Designing a minibinder for a bacterial response regulator

The surface this binder covers on its target, a bacterial response regulator, takes in a helix, the neighboring loop and strand, and part of a second helix. It offers exposed hydrophobic side chains bordered by charged and polar ones.

Target sequence: MANLLVIDDEESIRFSFSKFLTAEGHKVLTAKDYREALTRMDEAEFELILADIFLGDGWGIDILREVMRRNLKTRVIIMTAYPSAETLQDSFRMHAVDYLVKPLKQDGLIHSVNKALQI

Starting binder, 90 residues: QEEEEEEEEEEAARELMELVELMRELMYMYYSLKSEGGDDEETAEEIEEIYDEAREAVEEFLAALRKGNGASRARFLRKFIRRLRKRLRR

Structure prediction before any mutation:
């Protein structure tokens, strides 16, 4: 059981991922954009954040930067429908624990989350 | 002409997805080793050195990809990661 934050601008992703991960026994909060994600991070601590790379008002990479700036132990998985060498490199440099290419199936999401939480 | 461009685009996309999988493997190895290594300072320094070498290799790959040499650099990166994996296991 872990506290998870799912950051994605698509309501369907927030709903389905929250449903899947809650069914696994986790506590899941969601955020639709960068500002809301910061509010969630101010209000609670998370073991794992799943962040879409494009958040409308900011970037998922900026979540990685914020975790580092705050010296948090929170792990971050980066998600994207538009993989690129640049965002992959940025995710690697900023110590993301995983880089997931959407669309994701339920089993793949759960597998990646379980792996990230065990390390 | 058009067929050649499509083949190059498909190969570049394939190379990118191969890089994604290799990088995911490196991310997992890094965190697994940090978790297993505990507080041993020498082990932690070795893990960070290996990670930095991998980062440099990835940067070389990305530079080569922009110049159209991605296929040969993908093979180089795979060999480099294989050697790093061997070092981690020793």
């Amino acid at each position: 059981m872990a506290n998870l934050l799912v950051i994605d601008d698509e309501e369907s992703i927030r709903f389905s991922f929250s449903k899947f991960l809650t069914a696994e026994g986790h506590k899941v909060l969601t955020a639709k954009d960068y500002r809301e994600a910061l509010t969630r991070m101010d209000e609670a601590e998370f073991e794992l954040i799943l962040a879409d790379i494009f958040l409308g008002d900011g970037w998922g990479i900026d979540i990685l930067r914020e975790v580092m700036r705050r010296n948090l132990k929170t792990r971050v998985i980066i998600m994207t429908a538009y993989p690129s060498a640049e965002t992959l490199q940025d995710s690697f440099r900023m110590h993301a624990v995983d880089y997931l290419v959407k669309p994701l199936k339920q089993d793949g999401l759960i597998h990646s989350v379980n792996k990230a939480l065990q390390i | 002409q058009e067929e050649e461009e499509e083949e190059e685009e498909e190969e570049a996309a394939r190379e990118l997805m191969e890089l994604v999988e290799l990088m995911r493997e490196l991310m997992y190895m890094y965190y697994s080793l940090k978790s297993e290594g505990g507080d041993d300072e020498e082990t932690a320094e070795e893990i960070e050195e290996i990670y930095d070498e991998a980062r440099e290799a990835v940067e070389e790959f990305l530079a080569a990809l922009r110049k159209g040499n991605g296929a040969s650099r993908a093979r180089f990166l795979r060999k480099f990661i294989r050697r790093l994996r061997k070092r981690l296991r020793r």

The binder's first helix lies across target L88, F92 and Y99 and reaches I119, while its second meets the target from A85 to H95. All mutations are in the binder. Every structure and outcome here reflects a prediction model's judgment rather than a laboratory measurement.

What do M27H and Y30S do to the starting design? Predicted binding is weaker, and the mutant has no reliable placement. In the first helix, M27 lay against target S91, F92, V97 and D98, and Y30 against H95. A polar ring and a short serine may cover this patch poorly.

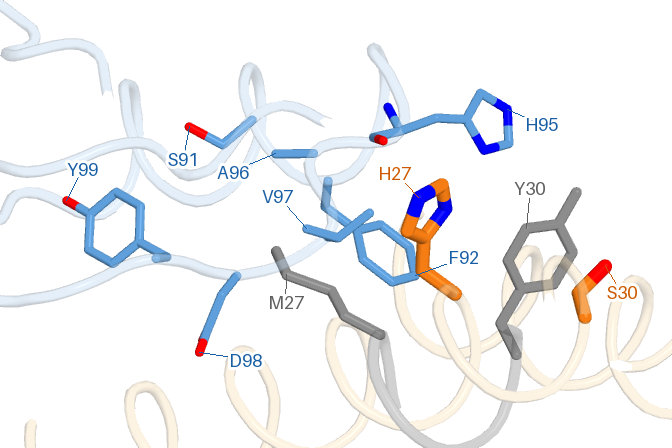
M27H and Y30S overlaid on the starting pose near target F92, H95 and V97, with old side chains gray, new ones orange and target residues blue. The close-ups each come from a single predicted structure, whose polar contacts are dashed; the discussion ignores those that don't recur across predictions.

How does the combination L19K, V20T and Y30L fare? It underperforms in silico, with no dependable pose. Binder L19 and V20 both covered target L88, so a charge and a hydroxyl plausibly disturb a greasy contact. The ring that met target H95 is also gone.

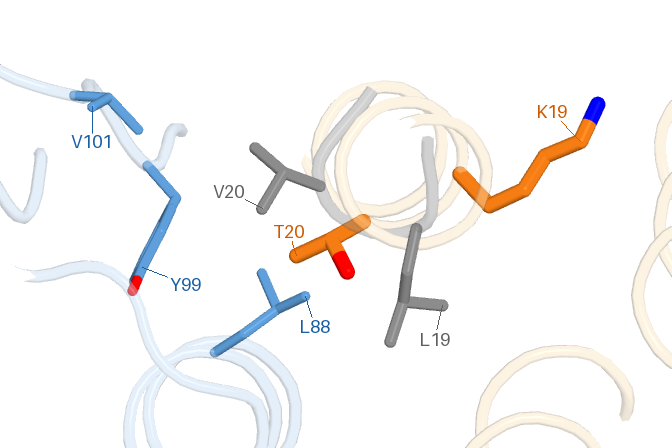
V20T and L19K overlaid on the starting pose near target L88 and Y99.

What follows from Y30E, Y31I and E59P? They are predicted to impair binding, leaving the placement uncertain. Both tyrosines touched target H95, with Y31 hydrogen bonding to its backbone, and E59 formed a salt bridge with target R93. Isoleucine and proline cannot supply those bonds, and proline may distort the second helix.

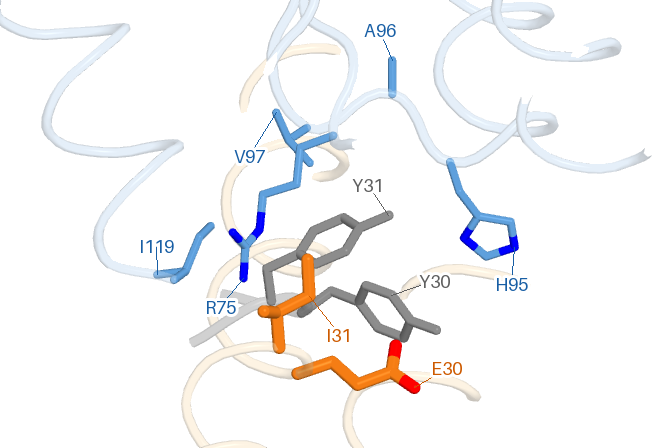
Y31I and Y30E overlaid on the starting pose near target H95, V97 and I119.

Where do V20T, Y28F and L62Y leave the design? The mutant scores below the start and cannot be positioned with confidence. V20 met target L88 and Y99, Y28 met K115 and I119, and L62 met A85 and Q89. Polarity at 20 or bulk at 62 could be responsible.

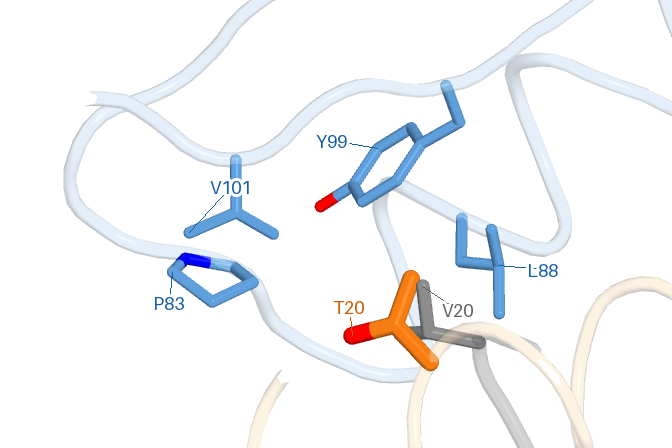
V20T beside target L88 and Y99.

What about V20M and Y28Q with L62Y? Predicted binding is again weaker, without a trustworthy pose. Position 20 stays hydrophobic but lengthens, and 28 loses the ring that rested on target K115 and I119. Sharing L62Y with the previous mutant makes that tyrosine a suspect, though it is never tested alone.

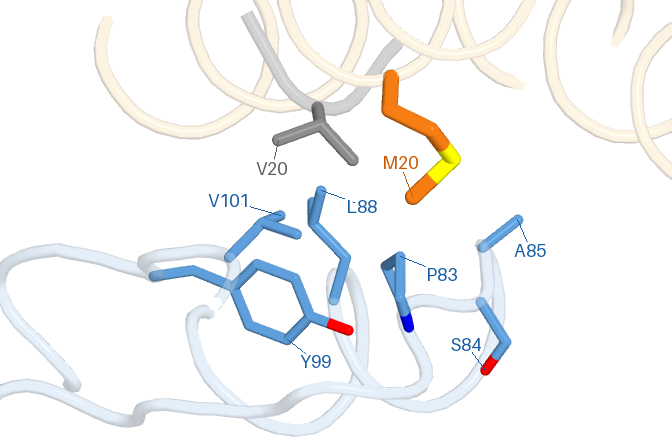
V20M beside target L88 and Y99.

What is the effect of M23K, R24K and L26M? This mutant underperforms in silico, and its docking is unresolved. M23K puts a charge where methionine touched target L88 and F92, the latter also contacted by L26. Lysine at 24 stays positive but may not reproduce arginine's bonds to both target D98 and the Y99 backbone.

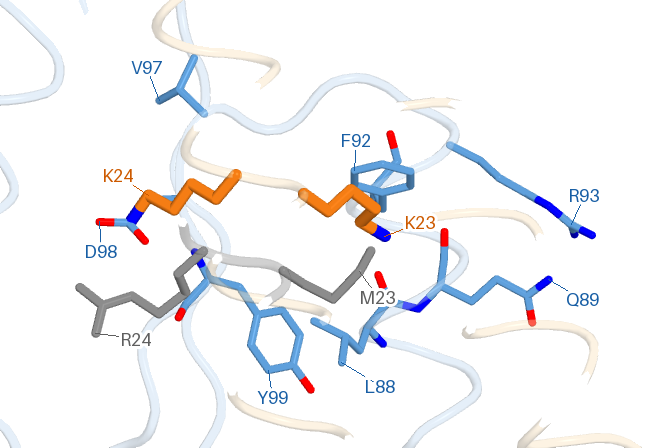
R24K and M23K overlaid on the starting pose near target L88, F92, D98 and Y99.

What does Y31L do alone? It is predicted to weaken binding, and no convincing pose emerges. Leucine cannot make the tyrosine's hydrogen bond to the target H95 backbone and offers less surface to V97 and I119. The starting design appears to depend on this tyrosine.

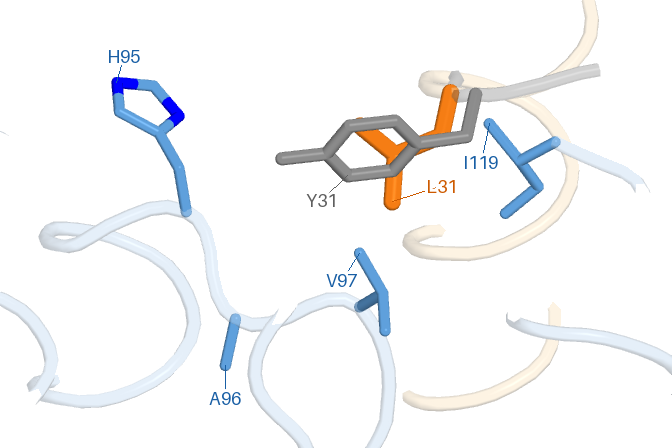
Y31L beside target H95, V97 and I119.

How do M23T and Y51H compare with the start? The pair outperforms it in silico by a wide margin and is carried forward. T23 still touches target L88 and F92. In the second helix, H51 keeps the hydrogen bond to the target F92 backbone and adds contact with R93.

Elsewhere, binder M27 reaches target A96, Y30 hydrogen bonds to H95, and Y31 meets R75. The smaller side chains may let both helices settle more snugly, but neither mutation can be credited alone.

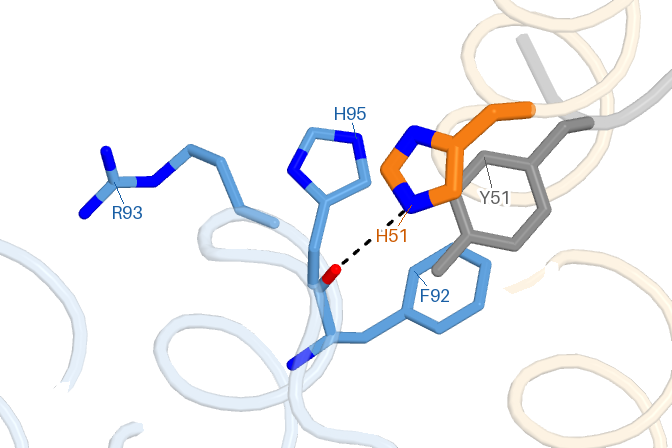
Y51H beside target F92, R93 and H95.

What happens on adding L19M, R55L and L62V? Predicted binding is stronger, and this becomes the best design so far. M19 touches target A85 as well as L88, V62 retains A85 and Q89, and binder V58 picks up Q89. L55 covers target F92 and R93 as arginine did, perhaps with less repulsion from positive R93. Their separate contributions are unknown.

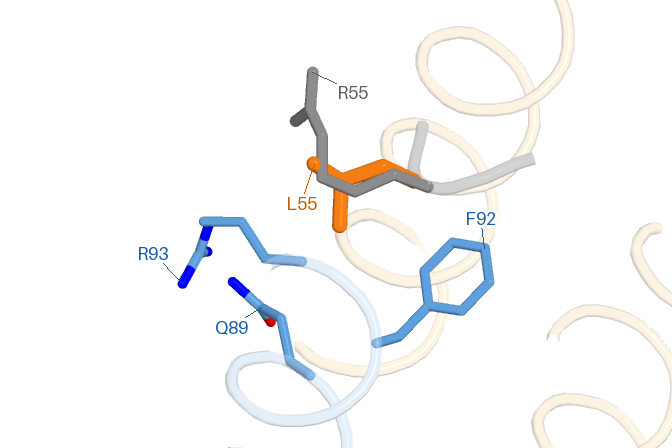
R55L beside target Q89, F92 and R93.

How do Y31L, A54L and V58L perform on this background? They score below the best design so far. L31 keeps target R75, V97 and I119 but loses H95, while binder S35 gains I119. Both second-helix leucines touch target F92, though position 58 gives up Q89. Their extra bulk may crowd the phenylalanine.

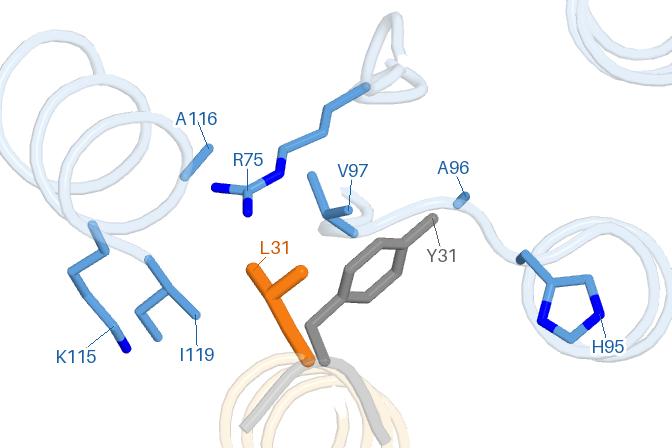
Y31L beside target R75, H95, V97 and I119.

And Y31L with Y28F and K67R? Predicted binding is essentially unchanged, so the mutant is not kept. F28 preserves contact with target K115 and I119, and position 67 makes no consistent contact with either side chain. L31 again loses target H95 as binder S35 gains I119, suggesting that this remodeled interface can absorb the loss.

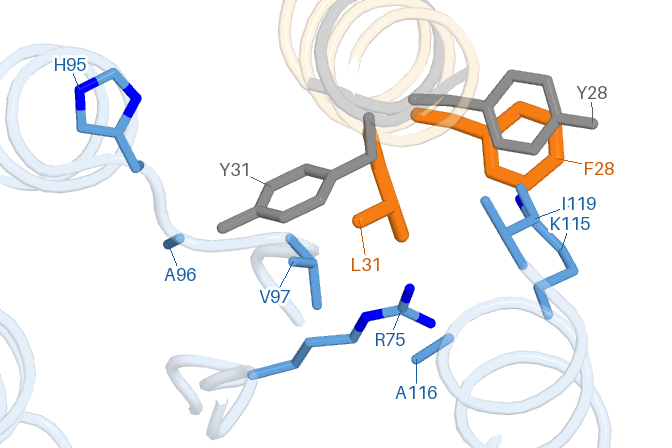
Y31L and Y28F beside target H95, V97, K115 and I119.

What if Y31L is paired with S32Q? The mutant scores level with the best design so far, which stays. The bond to target H95 disappears, but the longer Q32 rests on I119, which serine only grazed, and binder S35 joins it. These contacts may offset the missing tyrosine.

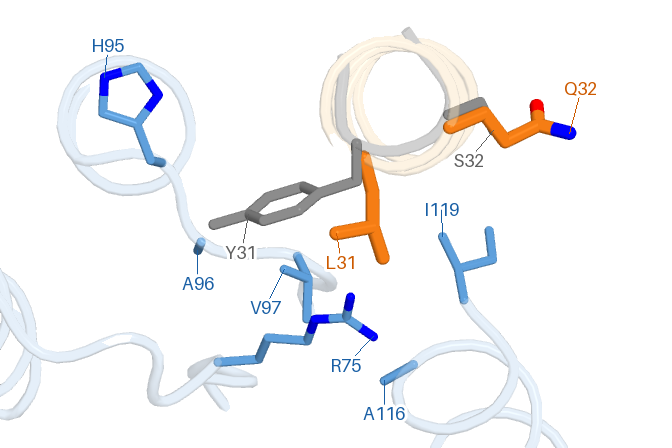
Y31L and S32Q beside target H95, V97 and I119.

What does Y28F do by itself? It makes little difference in silico and is set aside. The ring still lies on target K115 and I119 and now touches D98, so the hydroxyl seems dispensable.

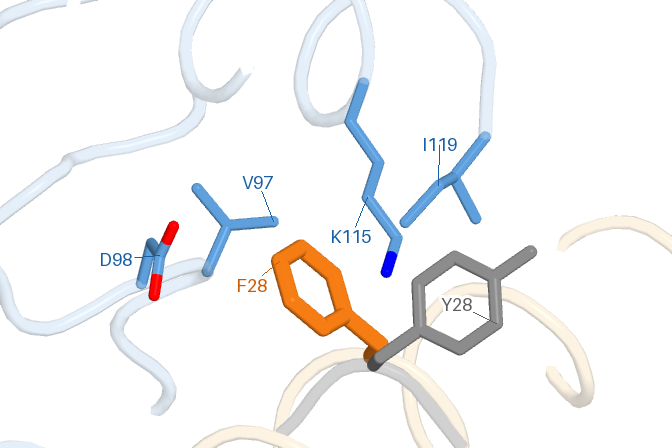
Y28F beside target D98, K115 and I119.

What comes of V20I and F76W? Predicted binding holds about steady, and neither is retained. Isoleucine meets target L88 and Y99 just as valine did. Position 76, in the third helix, has no lasting target contact before or after.

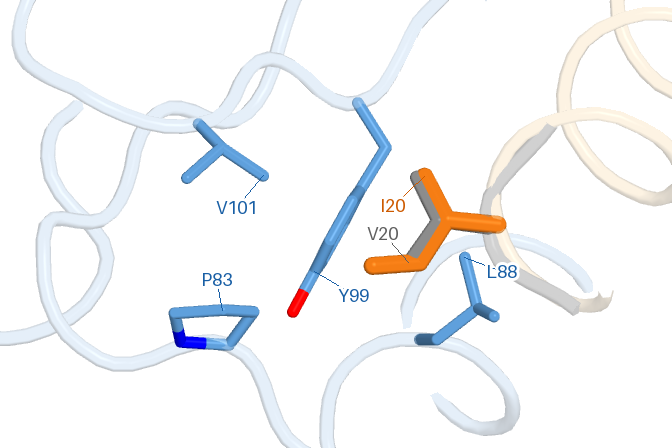
V20I beside target L88 and Y99.

How does L65H fare? It is predicted to improve binding and is carried forward. Both side chains at this second-helix position only brush target A85, and binder V58 loses its contact with Q89. The contacts do not explain the gain.

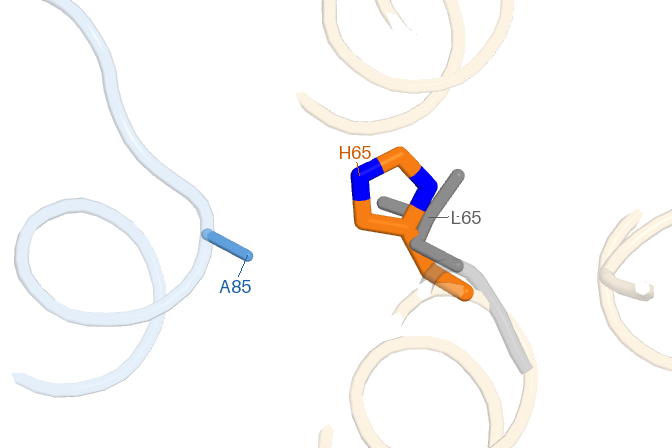
L65H beside target A85.

What results from L26M and E59N? The pair scores below the best design so far. M26 still touches target F92, while N59 trades the salt bridge with target R93 for a hydrogen bond to Q89. Binder E48 gains a hydrogen bond to target H95. Losing the charge pair is a likely cost, though L26M may contribute.

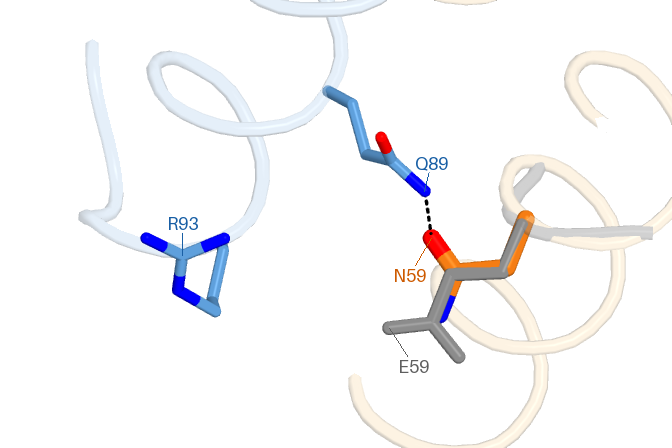
E59N beside target Q89 and R93.

The best design overall carries L19M, M23T, Y51H, R55L, L62V and L65H. It far outperforms the start in silico, and its interface is predicted with confidence.

Final binder: QEEEEEEEEEEAARELMEMVELTRELMYMYYSLKSEGGDDEETAEEIEEIHDEALEAVEEFVAAHRKGNGASRARFLRKFIRRLRKRLRR

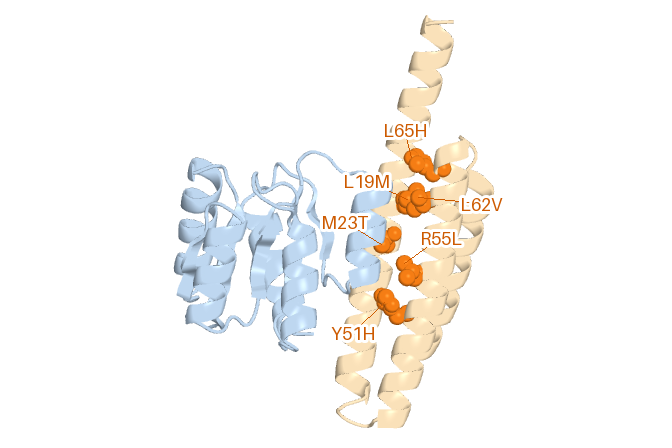
The final complex, with the target pale blue, the binder pale orange and side chains that differ from the start as orange spheres.

The predictions favor a largely nonpolar cover over target A85, L88 and F92, supplied by binder L16, M19, V20, L26, M27 and L55, with compact residues at 23, 54, 58 and 62. Around it, they favor R24 pairing with target D98, E59 pairing with R93, H51 bonding to the F92 backbone and H95, and Y30 bonding to H95. Either tyrosine or phenylalanine at 28 suits target K115 and I119. Tyrosine is the safer choice at 31, although leucine is tolerated in some later combinations, and histidine is preferred to leucine at 65 for unclear reasons.

On the evidence of combined mutations only, the predictions argue against lysine near target L88, added bulk at binder 54, 58 and 62, and giving up the negative charge that faces target R93.